A binder to this site on the protein component of bacterial ribonuclease P faces a mixed chemical problem. Aromatic and other nonpolar side chains lie among charged groups and exposed backbone, and covering them means displacing water while compensating for the hydrogen bonds that water supplies.

Target sequence: MKRKFRLRKSTEFQRVRRYGSSFAHPLIVLLALPNEQEFSRFGIAAGRSLGNAVHRNRAKRLMRAALQPLFRHVAPGWDVLLIARKPLLGASFPQIQSALSELSTRAKILTNAR

Starting nanobody: QVKLQQSGGGLVQPGGSLRLSCAASESISSALRMGWYRQAPGNQRELVATISGGGKLNYADSVKGRFTISRDNAKNTVYLQMNNLEPGDTAVYYCNLIFQPSRNSLDNYWGQGTQVTVSS

Computed backbone of the complex, before any changes:
């Protein structure tokens, strides 16, 4: 995923955490907030509650992989933050994909081809 | 549920102008963002212009200086004034309104689309 499509600065993450709408699933929390860019941006977080750096990095890799097929279907102009929850590390990859798809639908951020 | 009624598209020669309108069935004063997007055949839907709830304007680079987005809260209507139109502006144009009723919900409404065709 190109750098311009990533939330990178702490201020960007904080804006989405503070003002975004939050949608929870047992595996993932999705936060979404409209931005002022021509494109959507994505951030991925894994808190210290998931364990050591190996666990946190694995959770982030799994979420990035699950996001990849969905990426082009997200409408432009959203800042999206995905936060791994501890049960994610024990879930199958299809379960992680399903969680992300469900959350994206509930957040109404996907392209609607009416 | 909010309904969006679009109008104002059509066929125009290069260099011409059109004004698109998007009338909402309910108040737009609390919208978090409102805007115009376009989609040409074979392409993904792309941002054209937006107004934030605080009034900040954003334009795609390809339309800066030629297009102007505006709103009339009393009429619950969002407008796109398109000047100096080019064949590359040919697309279906969609209006979009986003509301955040709570920190646990988003409402995202799209108009049905209106065709804009720019041809010599």
């Amino acid at each position: 995923m190109k750098r311009k499509f990533r939330l990178r600065k702490s201020t960007e993450f904080q804006r989405v955490r503070r003002y975004g709408s939050s949608f929870a699933h047992p595996l993932i929390v999705l936060l979404a907030l409209p931005n002022e860019q021509e494109f959507s941006r994505f951030g991925i977080a894994a808190g210290r509650s998931l364990g050591n750096a190996v666990h946190r990095n694995r959770a982030k890799r799994l979420m990035r992989a699950a996001l990849q097929p969905l990426f082009r279907h997200v409408a432009p102009g959203w800042d999206v933050l995905l936060i791994a929850r501890k049960p994610l590390l024990g879930a199958s990859f299809p379960q992680i994909q399903s969680a992300l798809s469900e959350l994206s639908t509930r957040a109404k951020i996907l392209t609607n081809a009416r | 549920q909010v309904k969006l009624q679009q109008s104002g598209g059509g066929l125009v020669q290069p260099g011409g102008s059109l004004r698109l309108s998007c009338a909402a069935s309910e108040s737009i004063s609390s919208a978090l963002r409102m805007g115009w997007y376009r989609q040409a055949p074979g392409n993904q839907r792309e941002l054209v212009a937006t107004i934030s709830g605080g009034g900040k304007l954003n334009y795609a680079d390809s339309v800066k200086g030629r297009f102007t987005i505006s709103r009339d809260n009393a009429k619950n209507t969002v407008y796109l004034q398109m000047n100096n139109l080019e064949p590359g502006d040919t697309a279906v144009y969609y209006c979009n309104l986003i509301f955040q009723p709570s920190r646990n919900s988003l409402d995202n409404y799209w108009g049905q689309g209106t065709q804009v065709t720019v041809s010599s």

Nothing here is measured; structures and outcomes alike are computed predictions. Numbering runs sequentially along each chain, without an antibody scheme. Each trial edits the parent sequence, the best binder so far.

## Trial 1: L106H and N108Y

The CDR3 edits L106H and N108Y give far weaker predicted binding than the parent sequence. Binder L106 rests against target S21, F23 and W78, while N108 hydrogen-bonds to the backbone of target K108. The variant has no reliable pose, and either the polar histidine or the bulky tyrosine could be responsible.

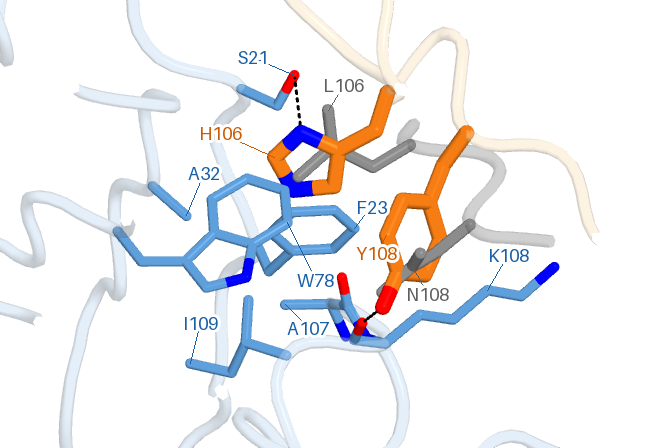
L106H and N108Y, with old side chains gray, new ones orange, and target residues, including F23, W78 and K108, blue. Dashes in these pictures mark polar contacts in a single prediction; the description keeps to bonds found in a majority of the models.

## Trial 2: K56N

Following K56N in CDR2, the binder is predicted to bind more tightly. A salt bridge to target E36 becomes a hydrogen bond, with packing retained, and binder R45 loses its bond to the backbone of target N112. These contacts do not readily explain the gain. K56N joins the parent sequence.

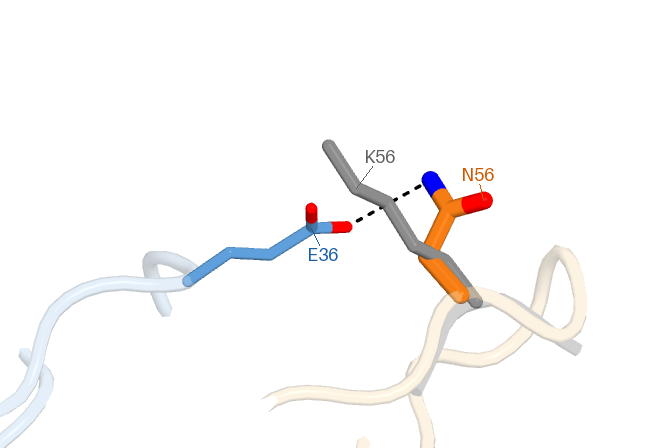
K56N beside target E36.

## Trial 3: I98L and S102D

The binder with I98L and S102D in CDR3 should bind far less avidly than the parent sequence. I98 packs against target P34 and W78, and the backbone of S102 bonds to target S21. The variant cannot be placed confidently, perhaps because of altered branching or the added charge.

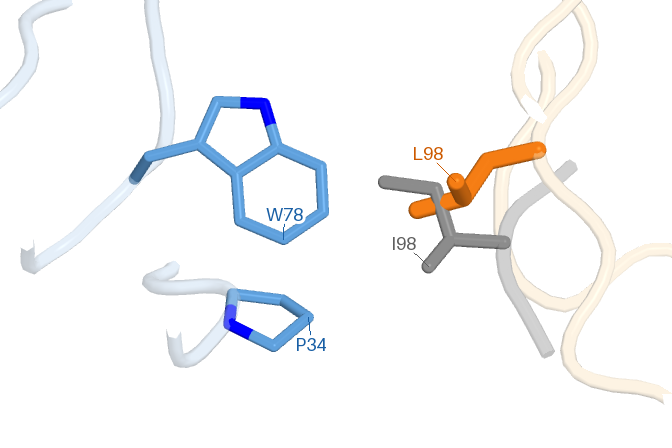
I98L beside target P34 and W78.

## Trial 4: Q100R and L106F

Against the parent sequence, Q100R with L106F in CDR3 is predicted to be far better. R100 preserves the glutamine's hydrogen bonds to target S21 and the Y19 backbone. F106 keeps the leucine's packing against target S21, F23 and W78 and adds A32 and P34, suggesting that the broad ring covers this patch more fully.

Elsewhere, binder R45 gains contacts with target T111 and N112, while some CDR3 contacts disappear, including that of I98 with target P34. Neither edit can be credited alone, and both are carried forward.

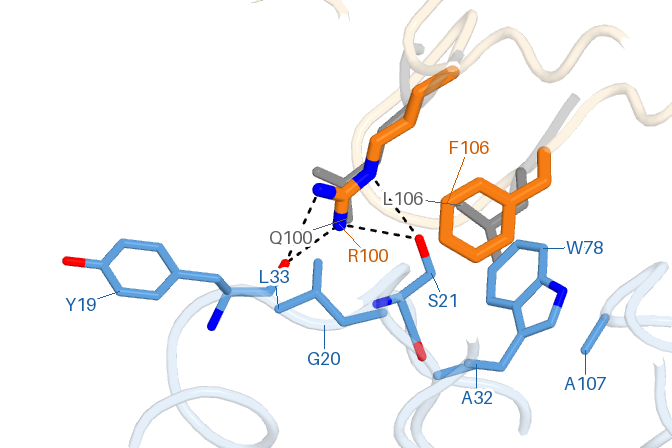
Q100R and L106F near target Y19, S21, A32 and W78.

## Trial 5: S105Y and F106I

Following S105Y and F106I, binding is expected to weaken sharply. Binder S105 only grazes target S21 and F23, whereas F106 packs extensively. No dependable pose emerges; isoleucine may cover too little surface, or tyrosine may crowd the loop.

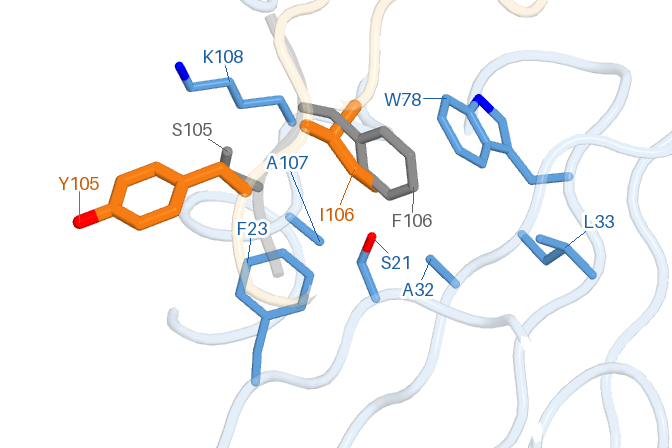
S105Y and F106I near target S21, F23 and W78.

## Trial 6: Y59R and N104T

With Y59R in CDR2 and N104T in CDR3, the binder should hold the target far less avidly. Y59 scarcely reaches target E38, but N104 packs against target S22 and bonds to its backbone. Threonine may be too short for that bond, although the variant's uncertain placement leaves the cause open.

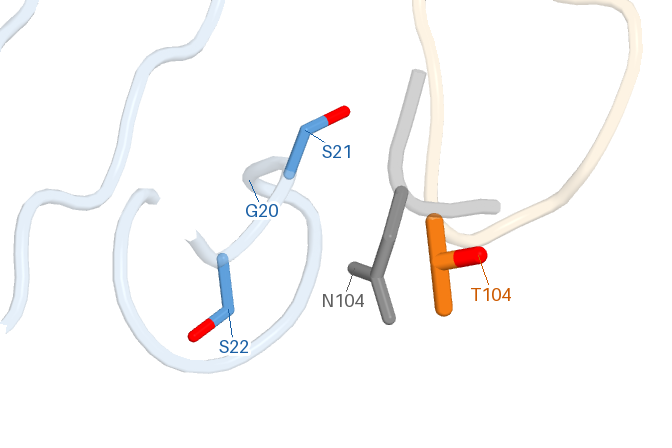
N104T beside target G20, S21 and S22.

## Trial 7: S105G and N108G

S105G with N108G is computed to be far worse than the parent sequence. The edits remove a lightly touching serine and the amide that bonds to the backbone of target K108. Glycines may also loosen CDR3, making it costlier to order, and no convincing complex results.

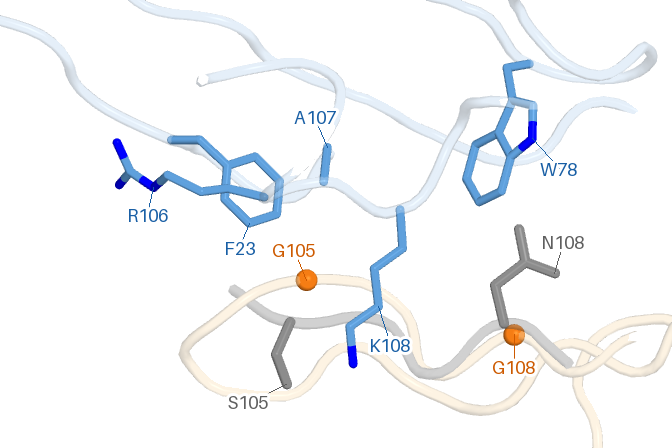
S105G and N108G near target F23, W78 and K108.

## Trial 8: L32D and N58E

Following L32D in CDR1 and N58E in CDR2, predicted binding is much weaker. L32 lies against target P34, and N58 bonds to the backbone of target E36. The new contacts are unresolved, but one carboxylate beside a proline and another near target E36 and E38 could both be unfavorable.

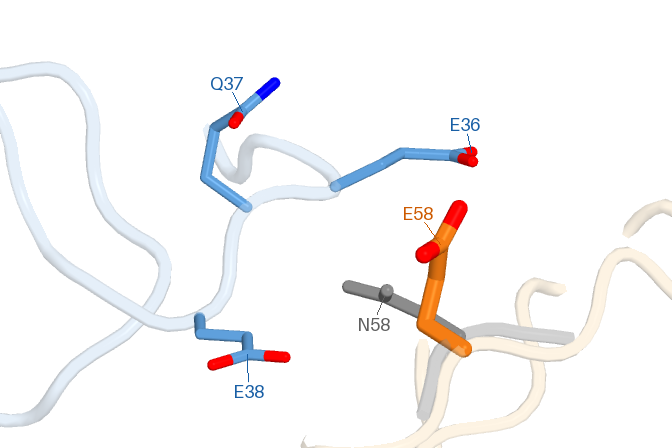
N58E beside target E36, Q37 and E38.

## Trial 9: F106S

The binder with F106S should bind far less avidly than the parent sequence. The ring that spans target S21, F23, A32, P34 and W78 gives way to a small polar group, and the pose becomes unreliable. This single edit suggests that packing here anchors the interface.

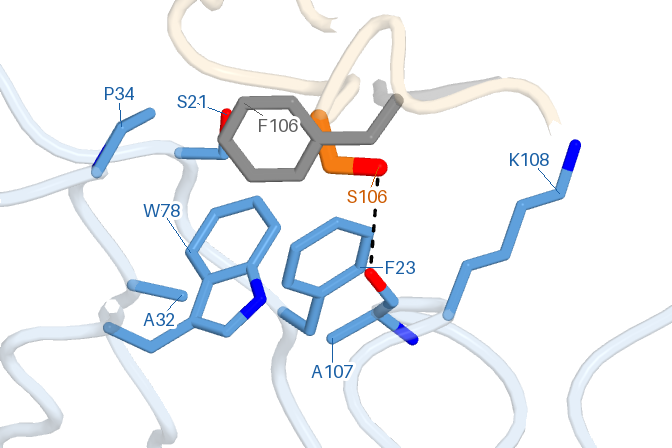
F106S amid target F23, A32, P34 and W78.

## Trial 10: L32H

L32H is predicted to fare far worse than the parent sequence. Leucine offers target P34 a pliable hydrocarbon surface, which the flatter, more polar histidine probably cannot reproduce. The variant has no well-defined binding position.

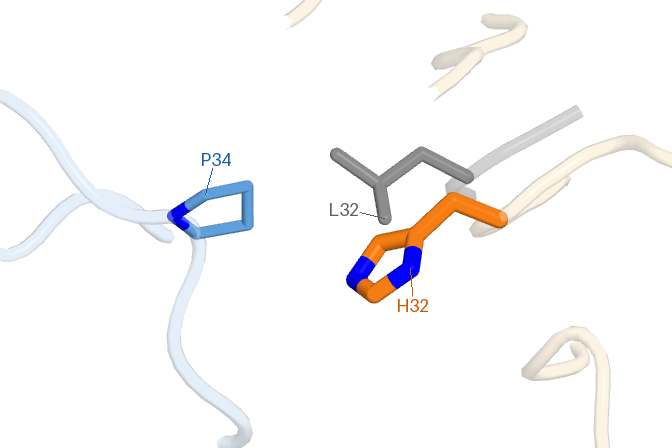
L32H beside target P34.

## Trial 11: R100K and N104S

Following R100K and N104S, the binder is expected to bind much less tightly. R100 bonds to target Y19 and S21, and N104 to target S22. Lysine keeps the charge but lacks arginine's planar array of donors, while serine shortens the reach. Either might matter, but no trustworthy pose distinguishes them.

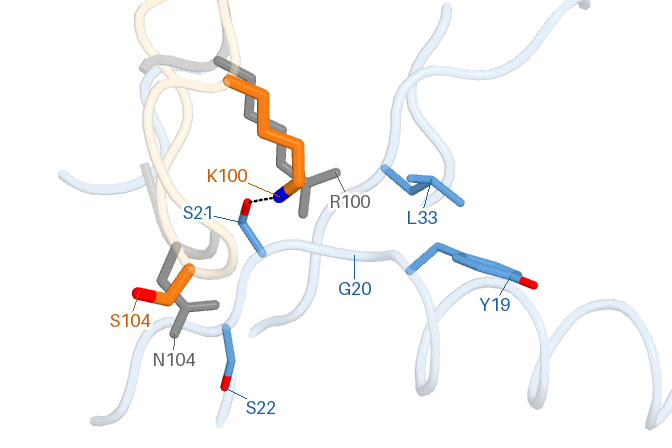
R100K and N104S near target Y19, S21 and S22.

## Trial 12: I98L and S105T

The binder with I98L and S105T should bind more avidly than the parent sequence. I98 packs only against target W78, whereas L98 also reaches P34. T105 merely brushes target S21, and binder F106 exchanges packing on target F23 for K108.

Improved nonpolar fit is plausible, though the two effects are not separated. Leucine's acceptance here casts suspicion on S102D in trial 3, albeit in a different background. Both edits enter the parent sequence.

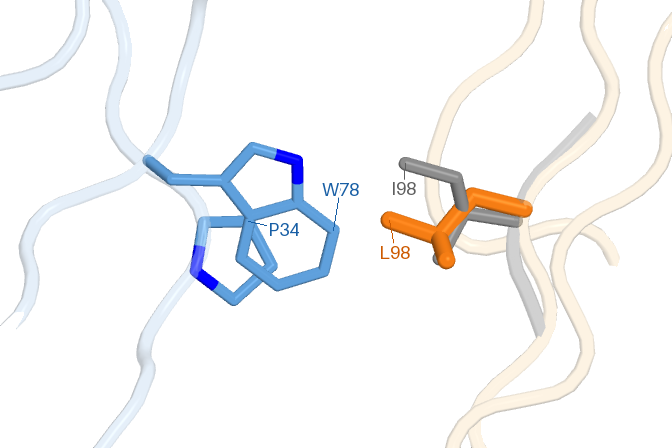
I98L with target P34 and W78.

## Trial 13: S52N

S52N in CDR2 is about equivalent to the parent sequence in predicted binding. A glancing contact with target E36 becomes a hydrogen bond, which may only repay the cost of displacing water. The edit is not retained.

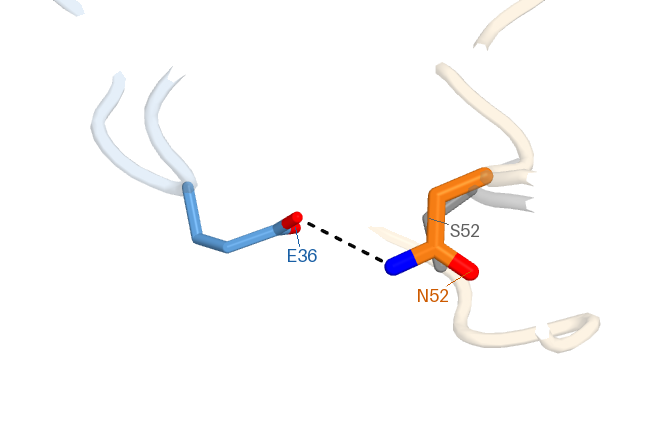
S52N beside target E36.

## Trial 14: R103L and F106L

Following R103L and F106L in CDR3, modelled binding falls steeply. R103 lies against target Y19 and bonds to the backbone of target R18 and G20. A leucine side chain cannot make those bonds, and at 106 it offers less surface than phenylalanine. Either loss could explain why no reliable pose is found.

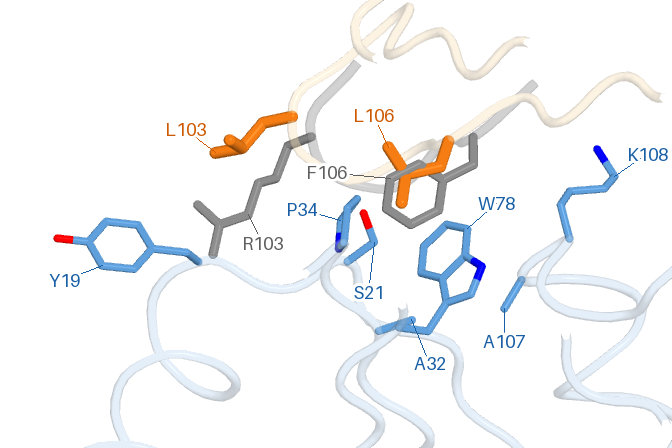
R103L and F106L laid onto the earlier design's pose, near target Y19, P34 and W78.

## Trial 15: N104R and F106H

With N104R and F106H, the binder should bind far less avidly. A long cation replaces the amide bonded to the backbone of target S22, and a polar ring replaces the phenyl against target P34 and W78. Both are plausible mismatches, though the new geometry is uncertain.

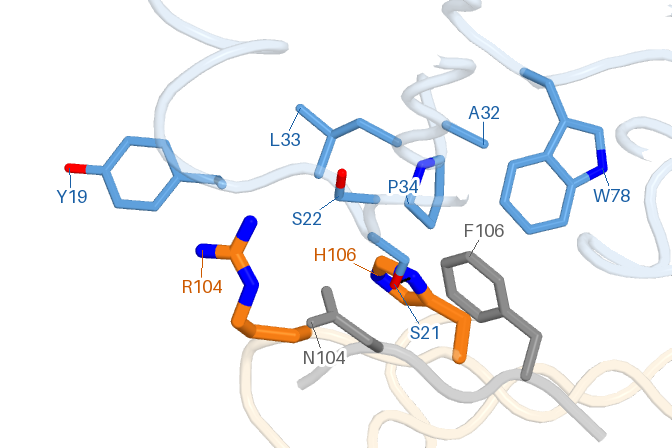
N104R and F106H near target S22, P34 and W78.

## Trial 16: R33N and R100S

R33N in CDR1 with R100S in CDR3 gives a far worse prediction than the parent sequence. R33 bonds to the target backbone at N35 and G77, as R100 does at target Y19. Shorter side chains probably fall short of these partners, and the variant cannot be positioned with confidence.

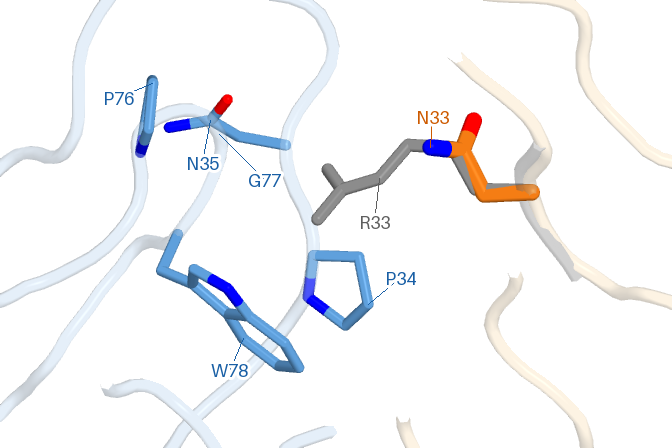
R33N laid onto the earlier design's pose, near target N35 and G77.

## Trial 17: R103Q and F106Y

Following R103Q and F106Y, the binder is predicted to bind far less tightly. Q103 loses the arginine's hydrogen bonds and only skims target Y19. Y106 packs against target L33, P34 and W78 and bonds to the Y19 backbone, but gives up target S21, A32 and K108.

Binder L32, R33 and N104 also lose contacts, suggesting a wider disturbance that the new bond cannot offset. The parent sequence stands.

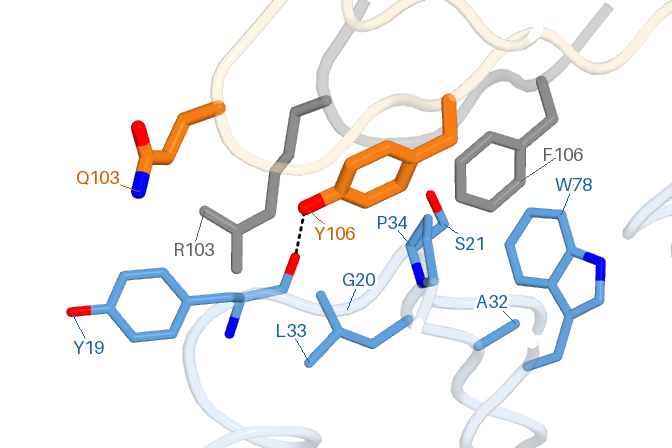
R103Q and F106Y near target Y19, L33, P34 and W78.

## What the target asks of a binder

The best design carries K56N, I98L, Q100R, S105T and L106F. Its modelled interface is confident, and its predicted binding is far better than that of the starting nanobody.

Final sequence: QVKLQQSGGGLVQPGGSLRLSCAASESISSALRMGWYRQAPGNQRELVATISGGGNLNYADSVKGRFTISRDNAKNTVYLQMNNLEPGDTAVYYCNLLFRPSRNTFDNYWGQGTQVTVSS

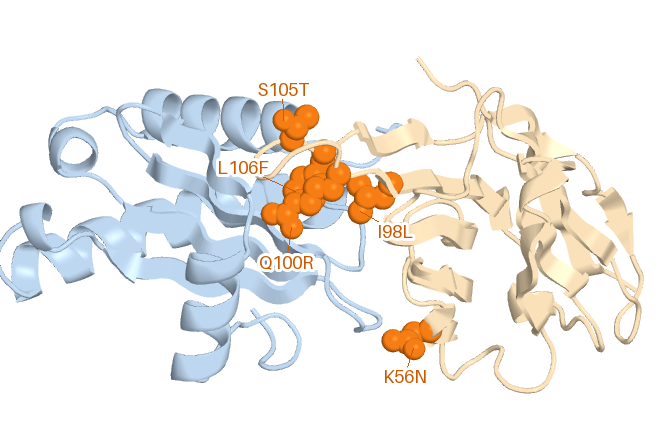
The whole final complex, with the target pale blue, the binder pale orange, and side chains that differ from the start as orange spheres.

The predictions favor nonpolar cover for target P34 and W78, supplied by binder F106, L32 and L98. Single edits support the first two, while the evidence for L98 comes from a pair.

Around this patch, they favor side chains that can hydrogen-bond to the target backbone: arginine at binder positions 33, 100 and 103, and asparagine at 58, 104 and 108, all tested only in paired edits. Near target E36, asparagine is preferred to lysine at binder position 56, while an added bond from position 52 brings no clear benefit.

The changes to avoid, on these predictions, are small or polar replacements at binder positions 32 and 106, and edits that shorten the side chains reaching the target backbone.